Side-chain changes in a minibinder against an AsnC family regulator

The target was an AsnC family transcriptional regulator from Paracoccus jeotgali, possibly represented by just one of its domains. Its site lay along a strand near the end of the chain, the loop that follows it, and neighbouring strands and a helix. All structures and outcomes described here are model predictions that have not been tested in the laboratory.

Target sequence: MPDATDRRILRQYLADPDQPMTELAERAGVTQATLWRRLDKMRQSGVIRGQTVQIDWRRMGYEVEVSLRFTLDKSSPRAFDDFTEAAREVPEVIEIQTFLGSVDFRLSVIARDMAHWQQIYRSRILTLPHVETSDALMLVTTVKHSDALPL

Starting binder, 69 residues: GPRYRLEIIIDEDNVDAATDPGRIAYLQERVRSPRYANVDLYLALSLFEPEVIALAKRLGRQLVEAVNQ

Predicted starting complex, target first:
Amino acid sequence: MPDATDRRILRQYLADPDQPMTELAERAGVTQATLWRRLDKMRQSGVIRGQTVQIDWRRMGYEVEVSLRFTLDKSSPRAFDDFTEAAREVPEVIEIQTFLGSVDFRLSVIARDMAHWQQIYRSRILTLPHVETSDALMLVTTVKHSDALPL
Amino acid sequence: GPRYRLEIIIDEDNVDAATDPGRIAYLQERVRSPRYANVDLYLALSLFEPEVIALAKRLGRQLVEAVNQ
Repeated sequence: MPDATDRRILRQYLADPDQPMTELAERAGVTQATLWRRLDKMRQSGVIRGQTVQIDWRRMGYEVEVSLRFTLDKSSPRAFDDFTEAAREVPEVIEIQTFLGSVDFRLSVIARDMAHWQQIYRSRILTLPHVETSDALMLVTTVKHSDALPL
Repeated sequence: GPRYRLEIIIDEDNVDAATDPGRIAYLQERVRSPRYANVDLYLALSLFEPEVIALAKRLGRQLVEAVNQ
């Protein structure tokens, strides 16, 4: 279980993951030796699961992003697994979420332009299995991105 | 505390209001509110007509400008 020292380390790490370890140690109030040992333990235990890269797909030429929401026909016990397996095969699907509510799945899909979106929709999205209803929202603008930390 | 995701959605019921200067000014004031300090805020649309997309892009720029003021 992470202790107060581990939480201080995580707070500073999340604030700037690219900072030098010397600065992280100083800001967390620990020695570098302590910092390395604590981080290593947190990685081995799975508290730190890893790092990910956030890509601005628009700057990569993907001018269209669509959020798709689905409800599935659940008469098959395989419905969720079949849908997930099929959705994972669509290269332009960059996020898959599942919910415990009126929506079963949400997908984020990127496309170069509207024509490419329509091609993906017809060839890959409409063929997803077990879909009962679907709804699509085009994400036009990120108006605000919060830098607030939860720790 | 948690981070929140909020979407302003342009749909068939509100598309005309999205061109109204008073409604735009109201949205600009709302997005600047301290109540949204910990919010990831997006503008989205459910109508994929070119005219609606163009409208949404214009509104999106106006909202971004408001946040940056």

In the starting model, the binder's second strand paired with the target's strand. Binder Leu41, Leu43 and Leu45 made backbone hydrogen bonds along the stretch from target Met138 to Lys144, and the binder's third helix lay against target Met138, Val140 and Val143. At one end, binder Phe48 sat among mostly hydrophobic target residues, including Val66, Met114 and Trp117. At the other, binder Arg3 and Asp40 hydrogen-bonded to target His145 and Ser146. Each variant was compared with the parent sequence, meaning the best design up to that point.

The first variant changed serine 33 to tryptophan and was a far poorer predicted binder. Ser33 lay in a binder loop with no steady hold on the target, yet the variant could not be placed with confidence. Lost contacts do not explain this, although a large ring might have disturbed the loop's shape.

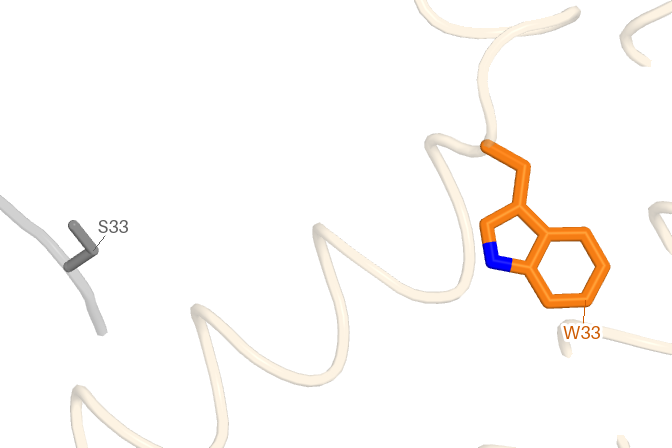
Serine 33 to tryptophan on the parent's pose, with the old side chain gray and the new one orange; target residues, blue in these close-ups, are too distant to appear here. Dashes in these pictures mark polar contacts in a single prediction; a bond that most other predictions lack is treated as absent in the text.

Changing valine 39 to methionine together with leucine 43 to methionine brought a large predicted loss. Val39, in a loop, had only grazed target Lys144, His145 and Ser146, while Leu43 had paired through its backbone with target Val140 and Thr141. No reliable pose emerged. Longer, more flexible side chains may have fitted badly beside the paired strands, but either substitution could have been responsible.

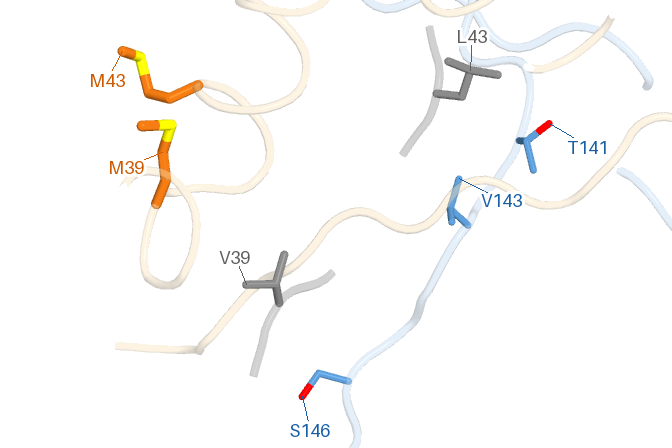
Valine 39 and leucine 43 to methionine on the parent's pose, near target Thr141, Val143 and Ser146.

With leucine 41 changed to lysine, the modelled interaction got much weaker. Leu41 had both packed against target Val143 and Lys144 and hydrogen-bonded to their backbone, whereas the lysine variant had no dependable placement. A positive charge probably suited neither the nonpolar valine nor the target's own lysine.

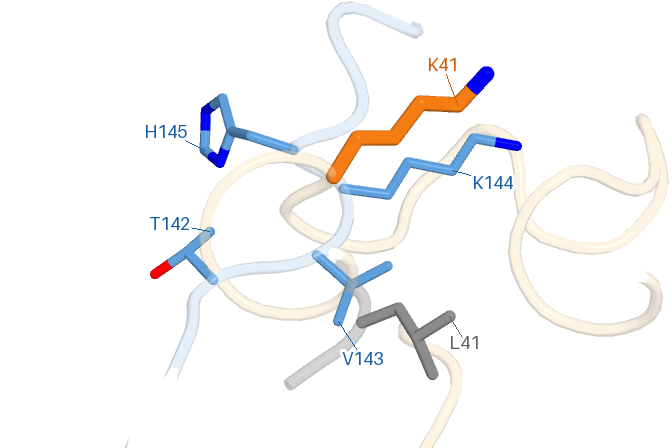
Leucine 41 to lysine on the parent's pose, beside target Thr142, Val143, Lys144 and His145.

A variant combining serine 46 to isoleucine with valine 67 to methionine ranked about level with the parent. Loop position 46 only brushed target Ala136 and Leu137 with either side chain, while Met67, on the third helix, reached far enough to pack against target Lys144. New contacts appeared elsewhere, including a salt bridge from binder Glu7 to target Arg106, but binder Phe48 lost its packing against target Val66, Ala136 and Leu137. Gains and losses may have cancelled, and the starting sequence remained the parent.

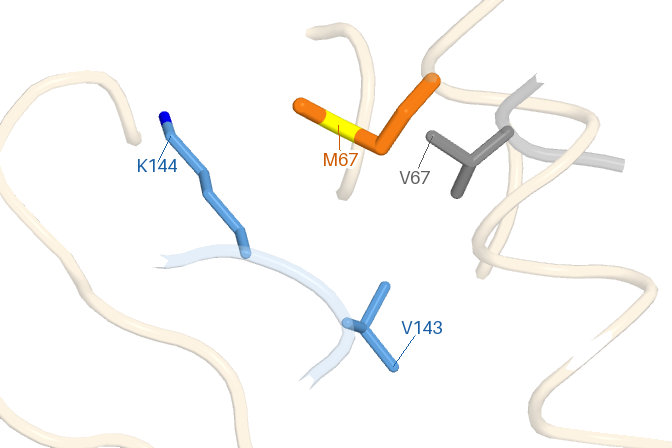
Valine 67 to methionine, with target Val143 and Lys144.

Alanine 37 to asparagine, paired with valine 64 to isoleucine, ranked far worse. The backbone of loop residue Ala37 had hydrogen-bonded to target Ser146, and Val64 on the third helix had lightly touched target Thr141, Thr142 and Val143. The variant's position was left uncertain. Both side chains grew, so crowding is plausible, though it cannot be assigned to either one.

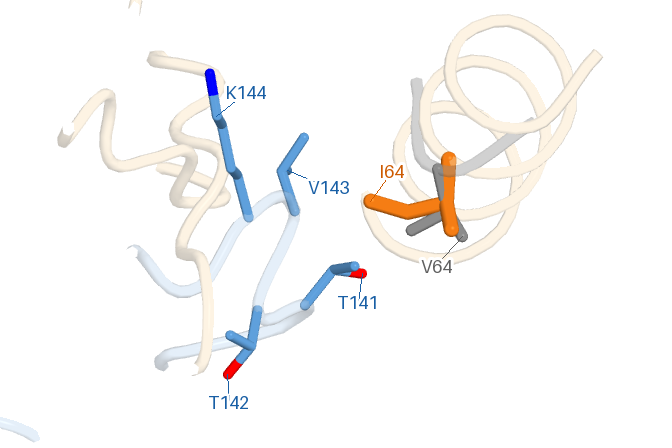
Valine 64 to isoleucine on the parent's pose, near target Thr141 through Lys144.

Changing alanine 44 to phenylalanine gave a predicted gain. On the binder's pairing strand, alanine had scarcely reached the target, but the aromatic ring packed against target Ser67, Leu137, Met138 and Leu139. Binder Leu43 also picked up packing with target Val140, while binder Leu45 lost its packing with target Met138, and binder Phe48 with target Leu137. The likely benefit was that the ring covered a largely hydrophobic surface that a methyl group had left open. This variant became the parent sequence.

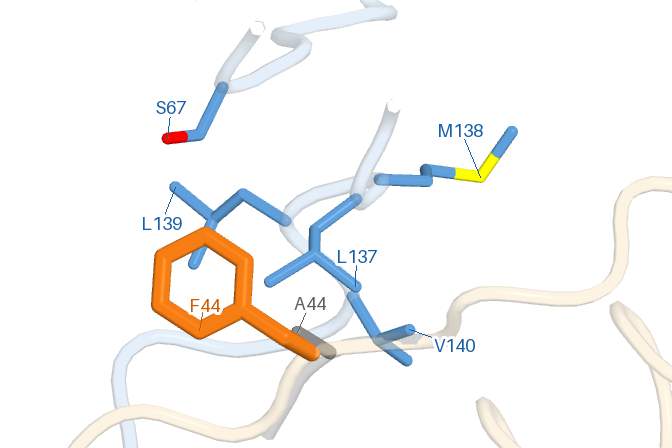
Alanine 44 to phenylalanine, with target Ser67 and Leu137 through Val140.

Arginine 5 to glutamate made a better predicted binder. Arg5, on the binder's first strand, had no steady target contact in the parent, though in the starting model it had stood close to the like-charged target Arg106. Glu5 made only slight contact with that arginine, so the gain probably came from replacing repulsion with attraction more than from any close fit. Glu5 was carried forward alongside Phe44.

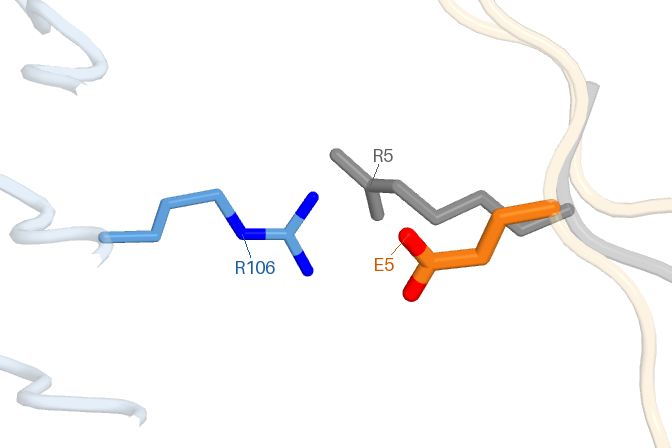
Arginine 5 to glutamate, with target Arg106.

Leucine 45 to threonine left the ranking essentially unchanged. Threonine kept both the backbone pairing with target Met138 and the packing against target Val140, and binder Phe48 regained contact with target Leu137. A smaller, branched side chain that is comfortable in strands was apparently enough here. It offered no clear advantage, so Leu45 stayed.

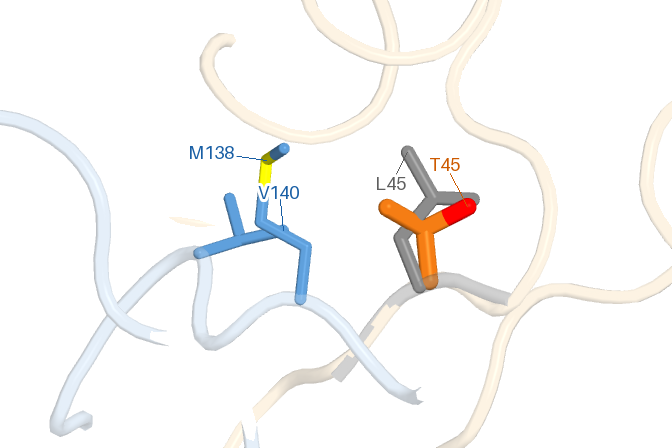
Leucine 45 to threonine, with target Met138 and Val140.

The modelled interaction became far weaker when aspartate 40 to leucine was combined with glycine 60 to leucine. Asp40 had packed against target His145 and hydrogen-bonded to it and to the backbone of Ser146, while Gly60 on the third helix had just touched target Thr141. No convincing complex was predicted. A leucine side chain cannot make hydrogen bonds, and it may also have been too large for the glycine's place, but the two effects were not separated.

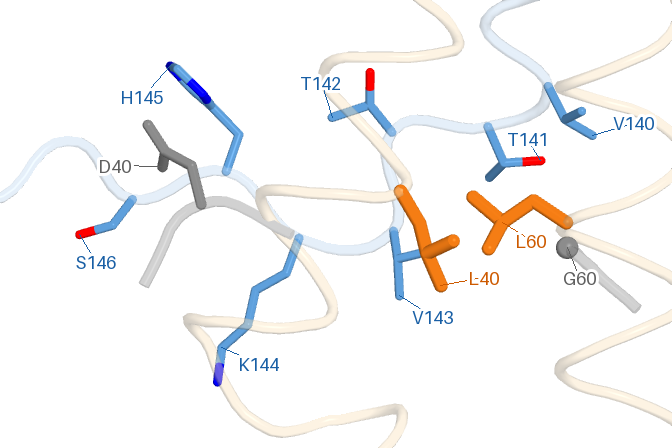
Aspartate 40 and glycine 60 to leucine on the parent's pose, along target Val140 through Ser146.

Leucine 41 to alanine produced a large predicted loss. Alanine could in principle have kept the backbone bonds to target Val143 and Lys144, but it offered little to pack against them, and the binder had no well-defined pose. Taken with the lysine result, this suggested that position 41 needed hydrophobic bulk, and that simply avoiding a charge was not enough.

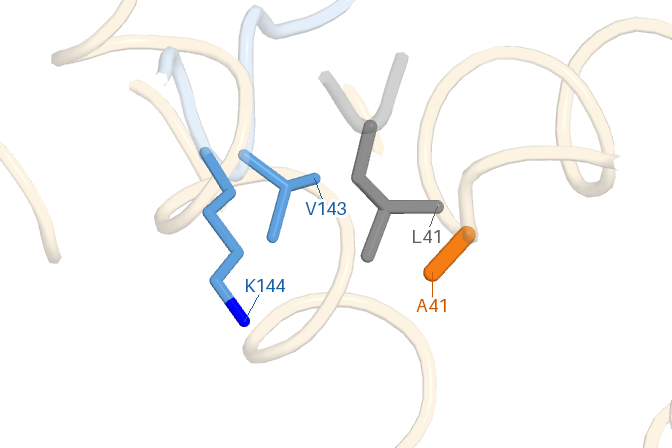
Leucine 41 to alanine on the parent's pose, beside target Val143 and Lys144.

The variant with arginine 3 to asparagine and phenylalanine 44 to isoleucine was a much poorer predicted binder, with no trustworthy placement. Arg3 had reached from a loop to the backbone of target Ser146, and Phe44 had covered target Ser67, Leu137, Met138 and Leu139. Asparagine may have been too short, or isoleucine a poor replacement for a flat ring. Since the starting design had held its pose with only alanine at 44, losing the ring seems an incomplete explanation.

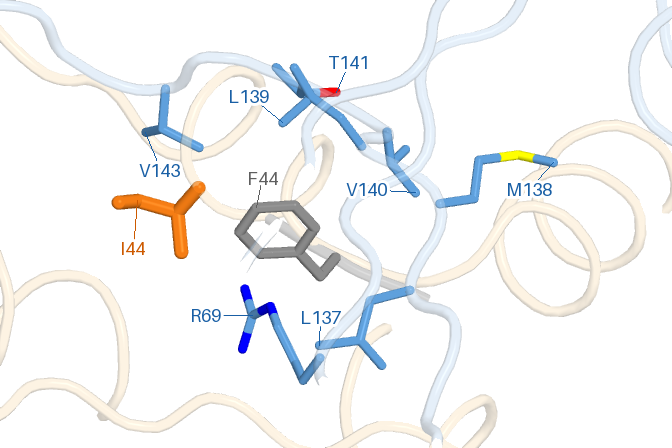
Phenylalanine 44 to isoleucine on the parent's pose, near target Arg69, Leu137 through Thr141, and Val143.

Leucine 45 to arginine ranked far below the parent. Leu45 had paired with the backbone of target Met138 and packed against Val140, but the arginine variant could not be docked reliably. Because threonine had been tolerated, the problem was unlikely to be the loss of leucine itself. More probably, a long charged side chain did not fit beside these nonpolar residues.

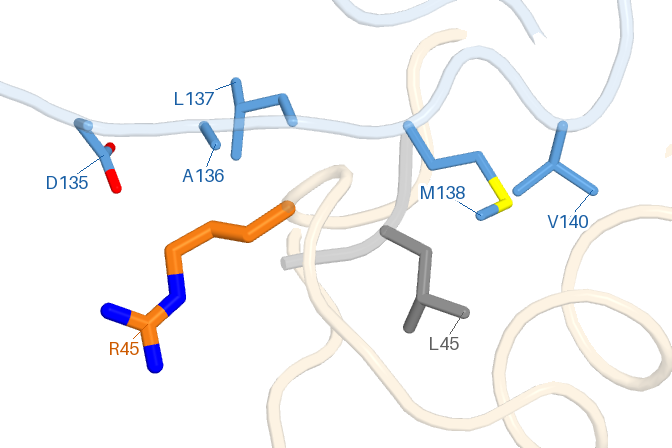
Leucine 45 to arginine on the parent's pose, near target Asp135 through Met138, and Val140.

A large predicted loss followed the substitution of alanine 56 to glutamine. Ala56 had packed from the third helix directly onto target Val140, and with glutamine the pose became uncertain. Where an alanine already touches the target there is often little spare room, so a longer polar side chain may have pushed the helix away.

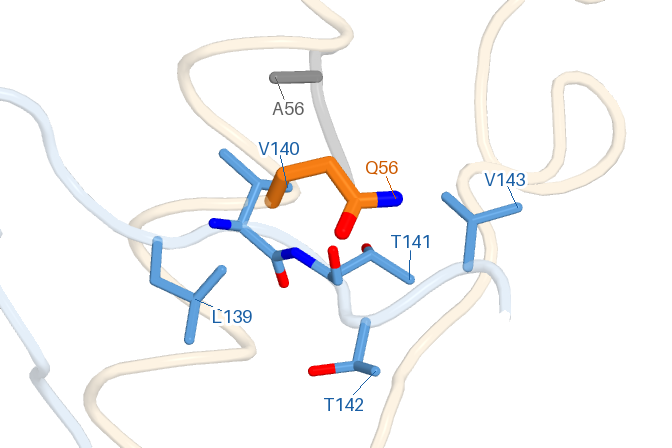
Alanine 56 to glutamine on the parent's pose, facing target Leu139 through Val143.

Aspartate 40 to tyrosine was neither a clear predicted gain nor a clear loss. Tyrosine kept a hydrogen bond to target His145 and packed against target Leu139 and Thr142, giving up the aspartate's bond to Ser146. The binder also shifted. Its Val31 and Ser33 gained backbone hydrogen bonds with target Lys144, and its Ala37 paired with target Ser146, but its Arg3 let go of Ser146 and its Leu41 lost both pairing and packing with target Val143. One set of contacts seemed to have been traded for another, and Asp40 was retained.

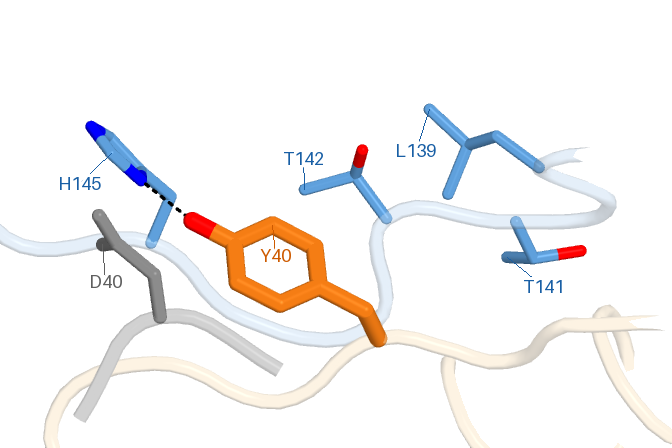
Aspartate 40 to tyrosine, with the parent laid onto the variant's pose, near target Leu139, Thr141, Thr142 and His145.

Leucine 43 to serine made the modelled interaction much weaker. In the middle of the pairing strand, Leu43 had hydrogen-bonded to the backbone of target Val140 and Thr141 and packed against Val140. The serine variant had no credible pose, which suggests that the pairing relied on a hydrophobic side chain to shield and support it.

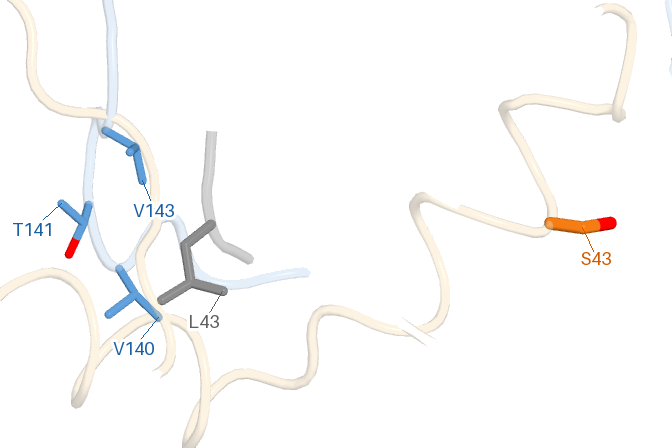
Leucine 43 to serine on the parent's pose, beside target Val140, Thr141 and Val143.

Serine 46 to glutamine together with alanine 56 to valine ranked far worse, and the complex was not confidently predicted. Ser46 had only skimmed target Ala136 and Leu137, whereas Ala56 had rested on target Val140. Position 46 had accepted isoleucine in an earlier pair and position 56 had not accepted glutamine, so crowding by the valine is the likelier cause, although it was not tried alone.

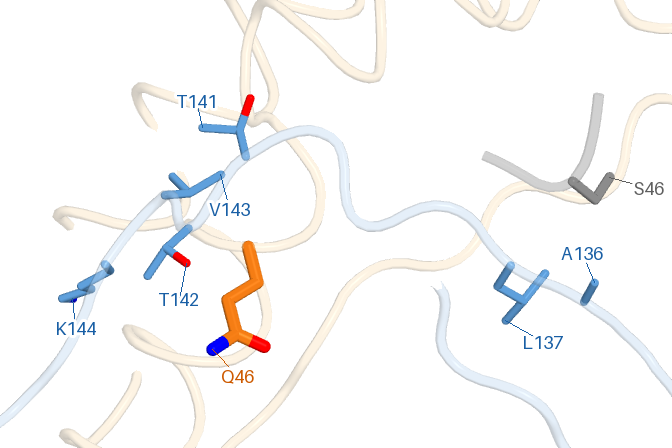
Serine 46 to glutamine on the parent's pose, with target Ala136, Leu137 and Thr141 through Lys144.

Glutamate 7 to tyrosine gave a poorer predicted binder. In the parent, Glu7 on the first strand formed salt bridges with target Arg69 and Arg106. Tyrosine made no lasting target contact, and binder Lys57 also lost its packing against target Val140. This pair of arginines appeared to favor a negative charge over a neutral ring.

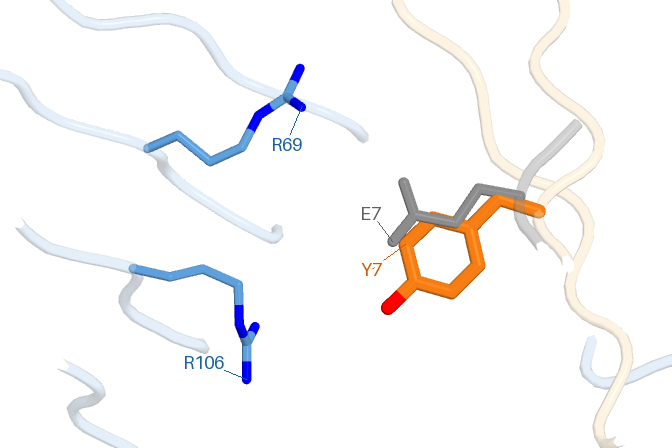
Glutamate 7 to tyrosine, with target Arg69 and Arg106.

With leucine 41 to isoleucine and serine 46 to glycine, the modelled interaction got stronger. Ile41 kept the same backbone bonds and packing with target Val143 and Lys144, and Gly46 remained at the fringe of target Ala136 and Leu137. Binder Phe44 lost its packing with target Met138, so the contacts do not account for the gain. Isoleucine's preference for strands or glycine's freedom in a loop could have helped, but neither can be credited alone. Both substitutions were kept.

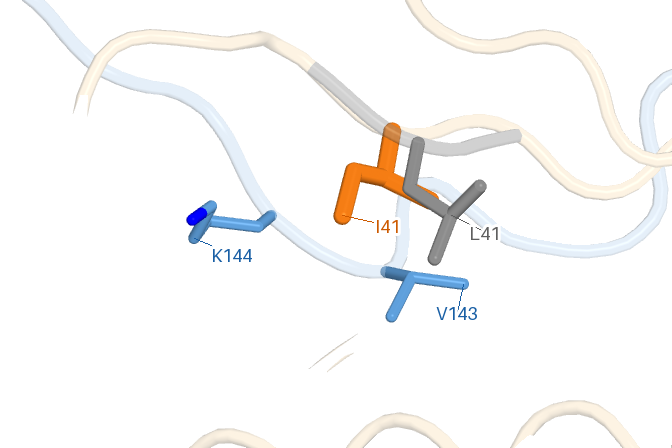
Leucine 41 to isoleucine, with target Val143 and Lys144.

That variant was the best overall, carrying Glu5, Ile41, Phe44 and Gly46. It ranked far better than the starting design and had a confidently predicted interface, in which binder Glu5 now formed a salt bridge with target Arg106.

Final binder: GPRYELEIIIDEDNVDAATDPGRIAYLQERVRSPRYANVDIYLFLGLFEPEVIALAKRLGRQLVEAVNQ

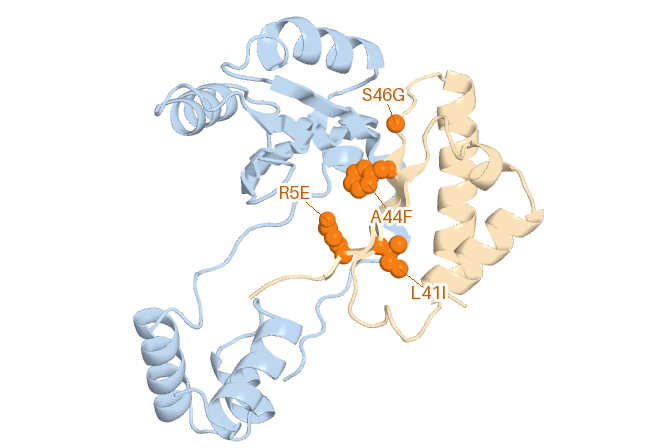
The whole final complex, with the target pale blue, the binder pale orange and the side chains that differ from the start as orange spheres.

For this target, the predictions favored a binder strand paired with target Met138 through Lys144 and supported by hydrophobic side chains: isoleucine or leucine at binder position 41, leucine at 43, and leucine or threonine at 45. They favored phenylalanine at 44 over target Ser67, Leu137 and Leu139, and glutamates at 5 and 7 facing the patch formed by target Arg69 and Arg106. Position 40 did comparably well with aspartate or tyrosine, both of which hydrogen-bonded to target His145. Binder Phe48, against target Val66, Met114 and Trp117, was also part of the final interface, though it was never varied.

The predictions argued against a positive charge at binder positions 41 or 45, against shrinking 41 or 43 to alanine or serine, and against enlarging the alanine at 56, where the helix met target Val140. They also disfavored tryptophan at 33, a reminder that a loop position without target contacts may still be sensitive to change.